Nanobody mutations against an SCP2 domain-containing protein

The target is a bacterial SCP2 domain-containing protein.

Target sequence: MSDFLSDQWFEAMHTKRRAFSPAPLPQGARPCRVVIDVPDAPGELPHALTLSISDEGLIVTSGDTLGADTTLRLSYIDAAALASGELDSASALREGRIKVRGDVNILVPLATWLLAALADESTASD

Starting nanobody, numbered sequentially along the chain: QVQLVESGGGLVQAGGSLRLSCAASERGANFKVMGWFRQAPGKEREFVAAINPSSGSADYADSVKGRFTISRDNNKNTISLQMNSLKPEDTAVYYCAATKTYPFELVEEEFDHWGQGTQVTVSS

All structures and binding outcomes here come from computed models of the interface, not from measurements.

Variant 1. What does D59Y do to the starting nanobody, the first baseline? Binder D59, in CDR2, rests against target L66 and hydrogen-bonds to the backbone of target G67. Prediction: the mutation is highly damaging, so the baseline stays. No reliable bound arrangement emerges. A bulky ring probably cannot reproduce the short carboxylate's bond to this target loop.

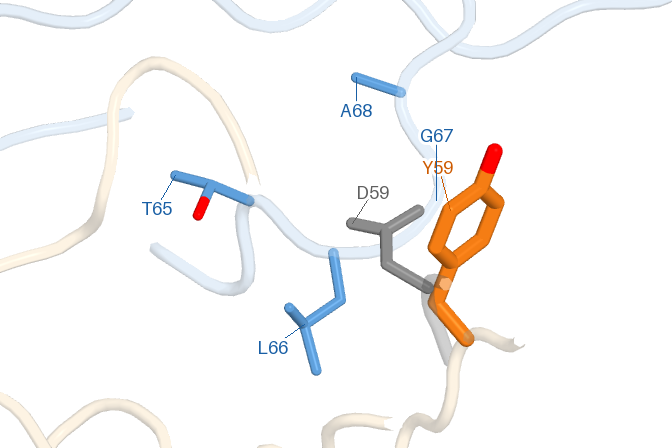
D59Y beside target T65, L66, G67 and A68, with the old side chain gray, the new one orange and target residues blue. These views use one predicted model apiece and draw its polar contacts as dashes; the discussion ignores those that don't recur across predictions.

Variant 2. Does K100R make a difference? Binder K100, in CDR3, has no consistent contact with the target. Prediction: the exchange is harmless, with no real gain, and is not adopted. Arginine keeps the positive charge and likewise finds no steady partner, which probably explains the lack of effect.

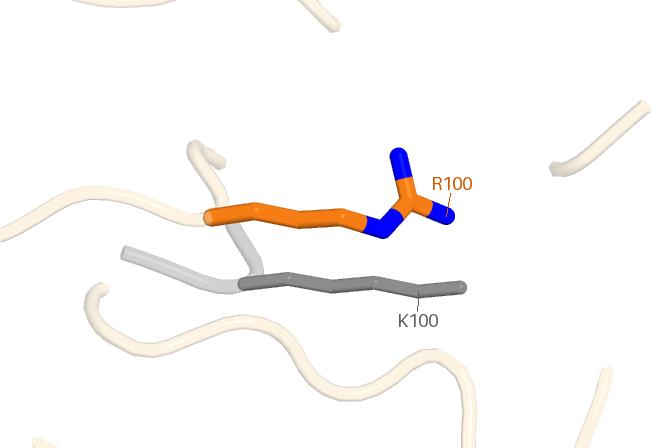
K100R, with no target residue near enough to be drawn.

Variant 3. How do N52M and S55A fare together? Both binder residues lie in CDR2 and hydrogen-bond to target D64, and N52 also leans against it. Prediction: the pair greatly diminishes binding and is dropped. The model cannot place the nanobody with confidence. Neither new side chain can donate a hydrogen bond, so the acid of D64 likely loses its partners, though the two effects cannot be separated.

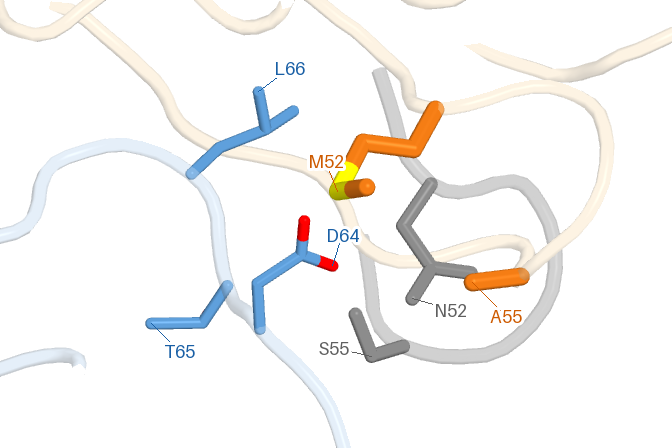
N52M and S55A near target D64, T65 and L66.

Variant 4. What follows from A50V? Binder A50, in CDR2, only grazes target L66. Prediction: valine is tolerated, ranking about level with the baseline, which keeps alanine. The larger side chain now sits against L66. This nonpolar contact may add little because several binder residues already surround that leucine.

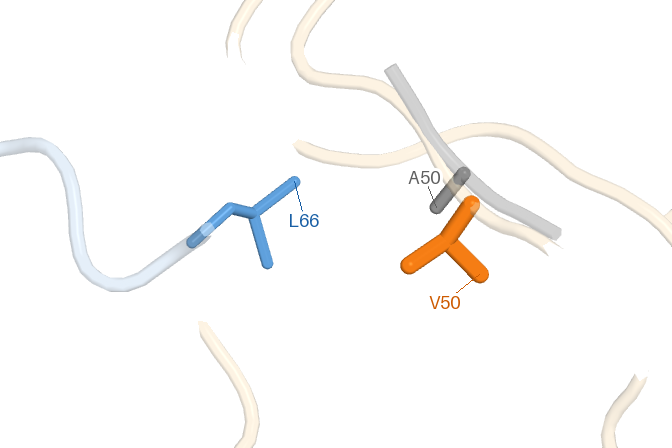
A50V next to target L66.

Variant 5. What happens with S55P, P103K and L106I? Binder S55 hydrogen-bonds to target D64. In CDR3, the backbone of P103 bonds to target T65, and L106 lies against target L66. Prediction: the combination is very harmful and is set aside. Its binding mode is uncertain. Losing the serine hydroxyl could matter, as could reshaping two loops by adding one proline and removing another.

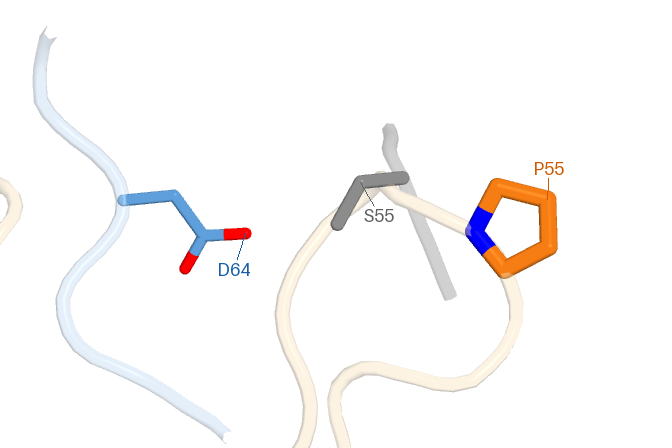
S55P near target D64, with the variant laid onto the earlier design's pose.

Variant 6. What is the effect of D59N, E105Q and L106P? Binder D59 touches target L66 and bonds to the G67 backbone, E105 brushes target R101, and L106 contacts L66. Prediction: binding is sharply diminished, and the baseline stands. No dependable complex is modelled. Two charges disappear while proline constrains the CDR3 backbone, and any of these changes could contribute.

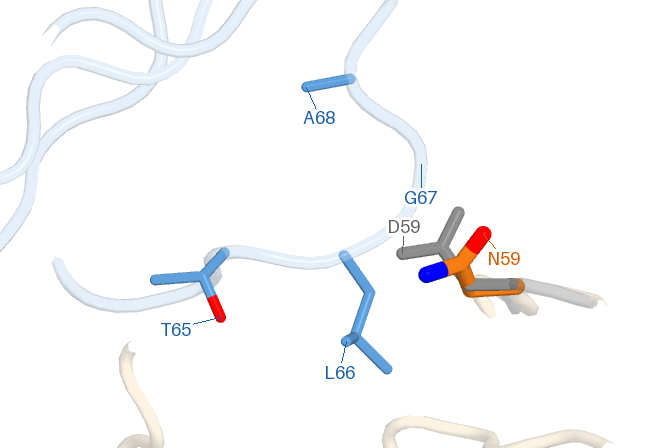
D59N near target T65, L66, G67 and A68, with the variant laid onto the earlier design's pose.

Variant 7. How does V33L compare with the baseline? Binder V33, in CDR1, makes a nonpolar contact with target L66. Prediction: leucine is harmful, though less so than the preceding variant, and valine stays. The model no longer settles on a placement. Since both residues are hydrophobic, shape is the likely issue, with the longer side chain perhaps crowding L66.

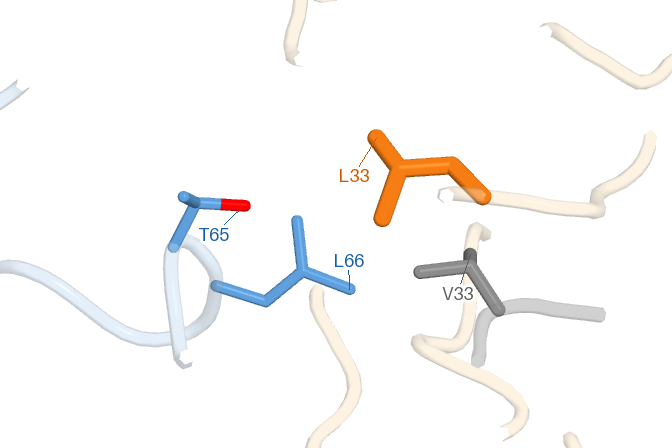
V33L beside target T65 and L66.

Variant 8. What do Y102D and E105D bring to CDR3? Binder Y102 lies along target G63, D64 and T65, while E105 makes only glancing contact with target R101. Prediction: the pair is advantageous and becomes the baseline. D102 still touches G63 and T65 and now hydrogen-bonds to the D64 backbone, and D105 forms a salt bridge with R101. Binder N52 lies less snugly against D64 but keeps its hydrogen bond. The short acids seem well placed for these polar partners, though neither can be credited alone.

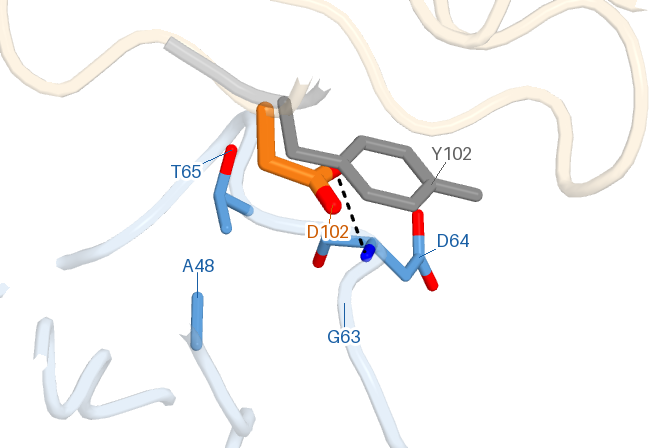
Y102D with target A48, G63, D64 and T65.

Variant 9. Where do N52R, D102S and D105E lead? Binder N52 bonds to target D64, D102 bonds to its backbone and touches target G63 and T65, and D105 pairs with target R101. Prediction: the set is severely damaging and is discarded. No trustworthy bound structure results. Arginine complements D64 in charge but may be too long here, and the other mutations alter both newly gained polar contacts.

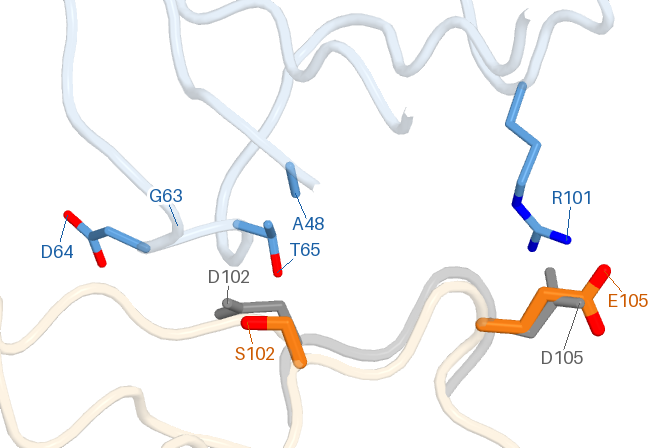
D102S and D105E with target A48, G63, D64, T65 and R101, the variant laid onto the earlier design's pose.

Variant 10. What does D59N do alone? Binder D59 still contacts target L66 and the backbone of target G67. Prediction: this mutation strongly diminishes binding, so aspartate remains. The nanobody's position becomes uncertain. Asparagine is nearly the same size, which suggests that the charged carboxylate itself matters, perhaps as a stronger acceptor for a backbone NH. This change might also suffice to explain variant 6.

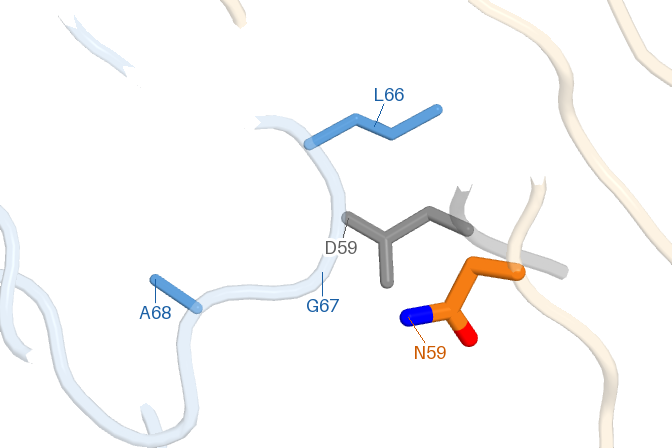
D59N beside target L66, G67 and A68.

Variant 11. How does the interface respond to S57E and F104Y? Binder S57, in CDR2, bonds to target D64 and touches target L66. Binder F104, in CDR3, lies across the target's strand residues D37, T71, R73 and R101. Prediction: the pair is very harmful and is not kept. The model gives no convincing complex. Glutamate may repel D64, and the tyrosine hydroxyl may lack room against the strands; either could be responsible.

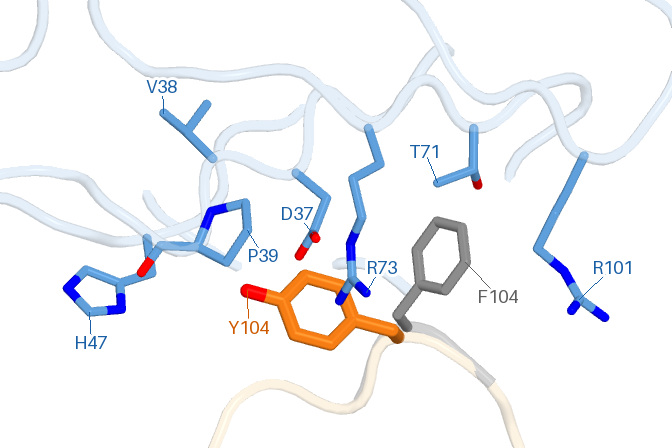
F104Y with target D37, V38, P39, H47, T71, R73 and R101, the variant laid onto the earlier design's pose.

Variant 12. What comes of S57D and A58Y in CDR2? Binder S57 contacts target D64 and L66, while A58 skims target L66 and G67. Prediction: these mutations are highly damaging, leaving the baseline unchanged. The bound arrangement is unresolved. An acid again replaces a hydrogen-bond donor beside D64, consistent with repulsion, but the large tyrosine could also be the cause.

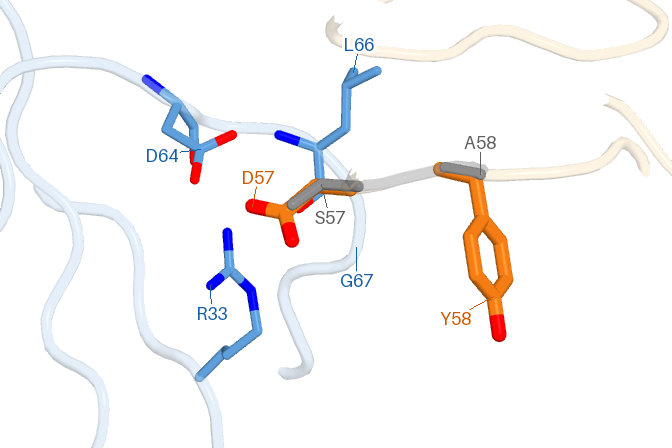
S57D and A58Y with target R33, D64, L66 and G67, the variant laid onto the earlier design's pose.

Variant 13. What results from S57N, K100R and F104L? Binder S57 contacts target D64 and L66, K100 has no steady partner, and F104 covers target D37, T71, R73 and R101. Prediction: the trio boosts binding, and all three are carried forward. N57 keeps both contacts and also reaches target R33, L104 sits against target D37 and T65, and R100 stays unengaged. The backbone of binder P103 gains a bond to T65, while binder D102 loses contact with that residue. A neutral donor at 57 and a smaller side chain at 104 may both help. R100, which made little difference in variant 2, probably contributes least.

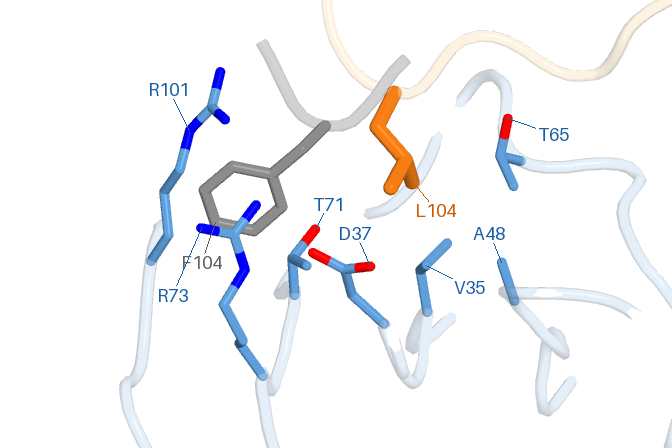
F104L with target V35, D37, A48, T65, T71, R73 and R101.

Variant 14. How do A50L, D102S and D105E perform? Binder A50 grazes target L66, D102 touches target G63 and bonds to the D64 backbone, and D105 forms a salt bridge with target R101. Prediction: the variant is markedly harmful and is passed over. L50 still only grazes L66, S102 merely brushes target G63, D64 and T65, and E105 has no consistent contact. Binder L104 gains a contact with target A48. Losing both the backbone bond and the salt bridge plausibly accounts for the decline.

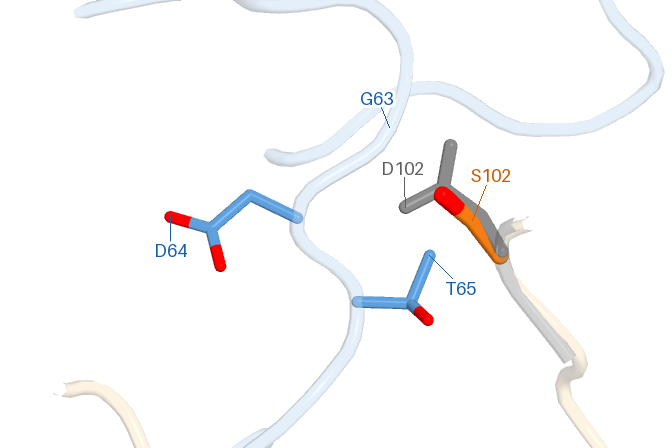
D102S, one of this variant's mutations, near target G63, D64 and T65.

Variant 15. What does D102S do by itself? Binder D102 lies against target G63 and bonds to the backbone of target D64. Prediction: serine diminishes binding, so the baseline keeps aspartate. S102 makes only faint contact with target G63, D64 and T65, and is probably too short to hold the bond. The decline is smaller than in variant 14, suggesting that A50L, D105E or both add to the cost there.

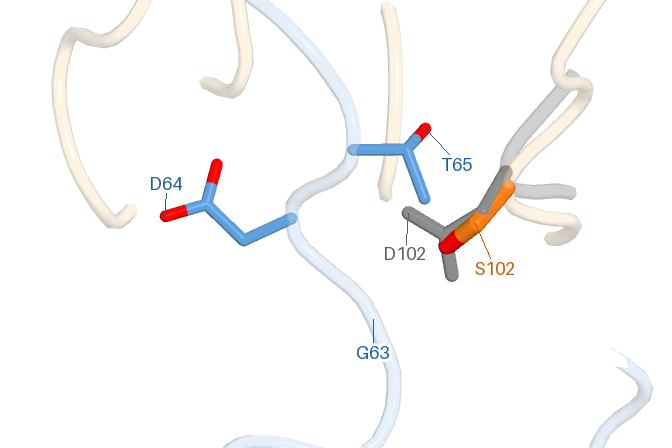
D102S alone, near target G63, D64 and T65.

Variant 16. What changes with L104V? Binder L104 rests on target D37 and T65. Prediction: valine is helpful and enters the baseline. It keeps both contacts, adds target V35, and hydrogen-bonds through its backbone to target R101. Binder D105 also gains a salt bridge with target R73. The compact side chain may let CDR3 settle closer to the strands and their arginines.

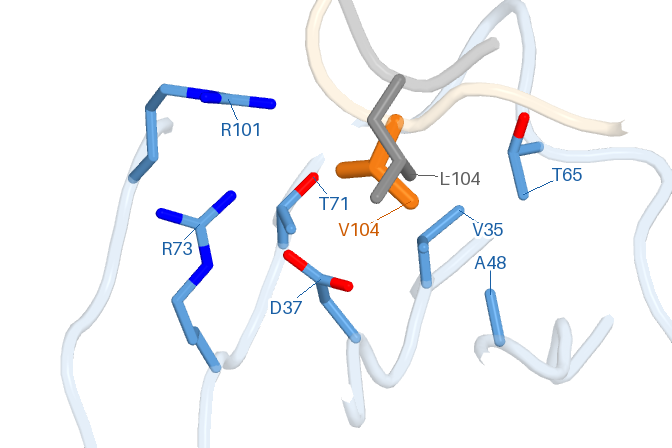
L104V with target V35, D37, A48, T65, T71, R73 and R101.

Variant 17. What is the outcome of V33E, D59T and D102Y? Binder V33 and D59 both touch target L66, D59 bonds to the target's G67 backbone, and D102 contacts target G63 and the D64 backbone. Prediction: the combination is severely damaging and is not adopted. No reliable placement is found. Putting a charge beside L66 and removing the carboxylate at 59 are both plausible causes. Tyrosine at 102 is compatible with the starting complex, so it seems less likely to be the sole cause.

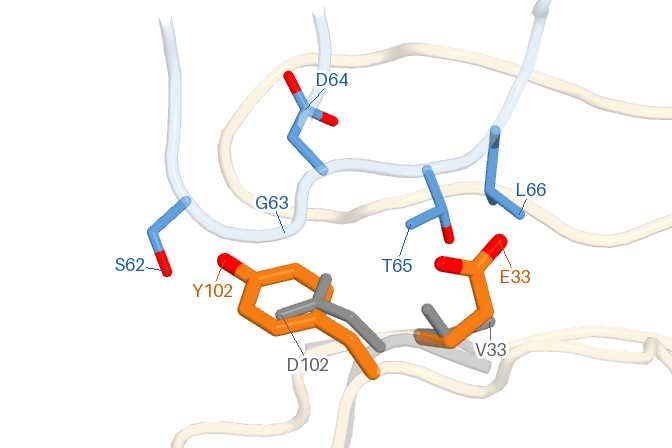
D102Y and V33E with target S62, G63, D64, T65 and L66, the variant laid onto the earlier design's pose.

The best design overall is variant 16, which differs from the start by S57N, K100R, Y102D, F104V and E105D. It is predicted to bind far better than the starting nanobody, and its interface is modelled with confidence.

Final sequence: QVQLVESGGGLVQAGGSLRLSCAASERGANFKVMGWFRQAPGKEREFVAAINPSSGNADYADSVKGRFTISRDNNKNTISLQMNSLKPEDTAVYYCAATRTDPVDLVEEEFDHWGQGTQVTVSS

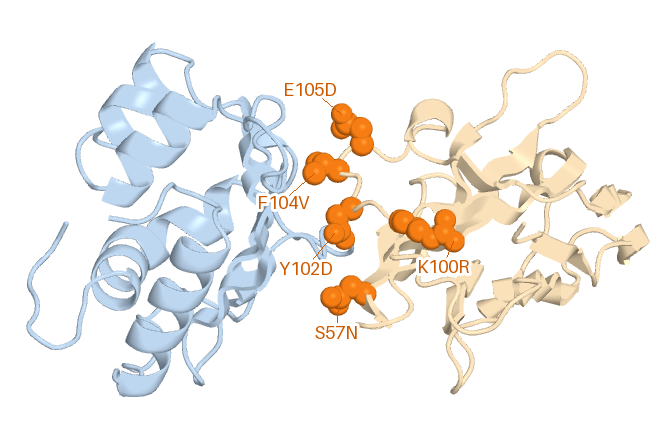
The final complex, with the target pale blue, the binder pale orange and side chains that differ from the start as orange spheres.

The predictions favor a binder that grips the target loop from G63 to G67 and reaches the neighboring strands. Target D64 is best served here by small, neutral hydrogen-bond donors: binder N52, S55 and N57. Target L66 is enclosed by binder V33, N57, D59 and L106. The loop's backbone matters too, with aspartates at binder 59 and 102 bonding to G67 and D64, and the backbones of binder A58 and P103 bonding to G67 and T65.

Against the strands, the models prefer a compact hydrophobic residue at binder 104, with valine touching target V35 and D37. They also favor aspartate at 105, which pairs with target R73 and R101 despite lying near the like charge of D37. Conservative changes at binder 50 and 100 make little predicted difference.

The clearest things to avoid, from single mutations, are tyrosine or asparagine at binder 59, leucine at 33 and serine at 102. Acids at 57, loss of the donors at 52 and 55, and new prolines at 55 or 106 also look unfavorable, though that evidence comes only from combined mutations.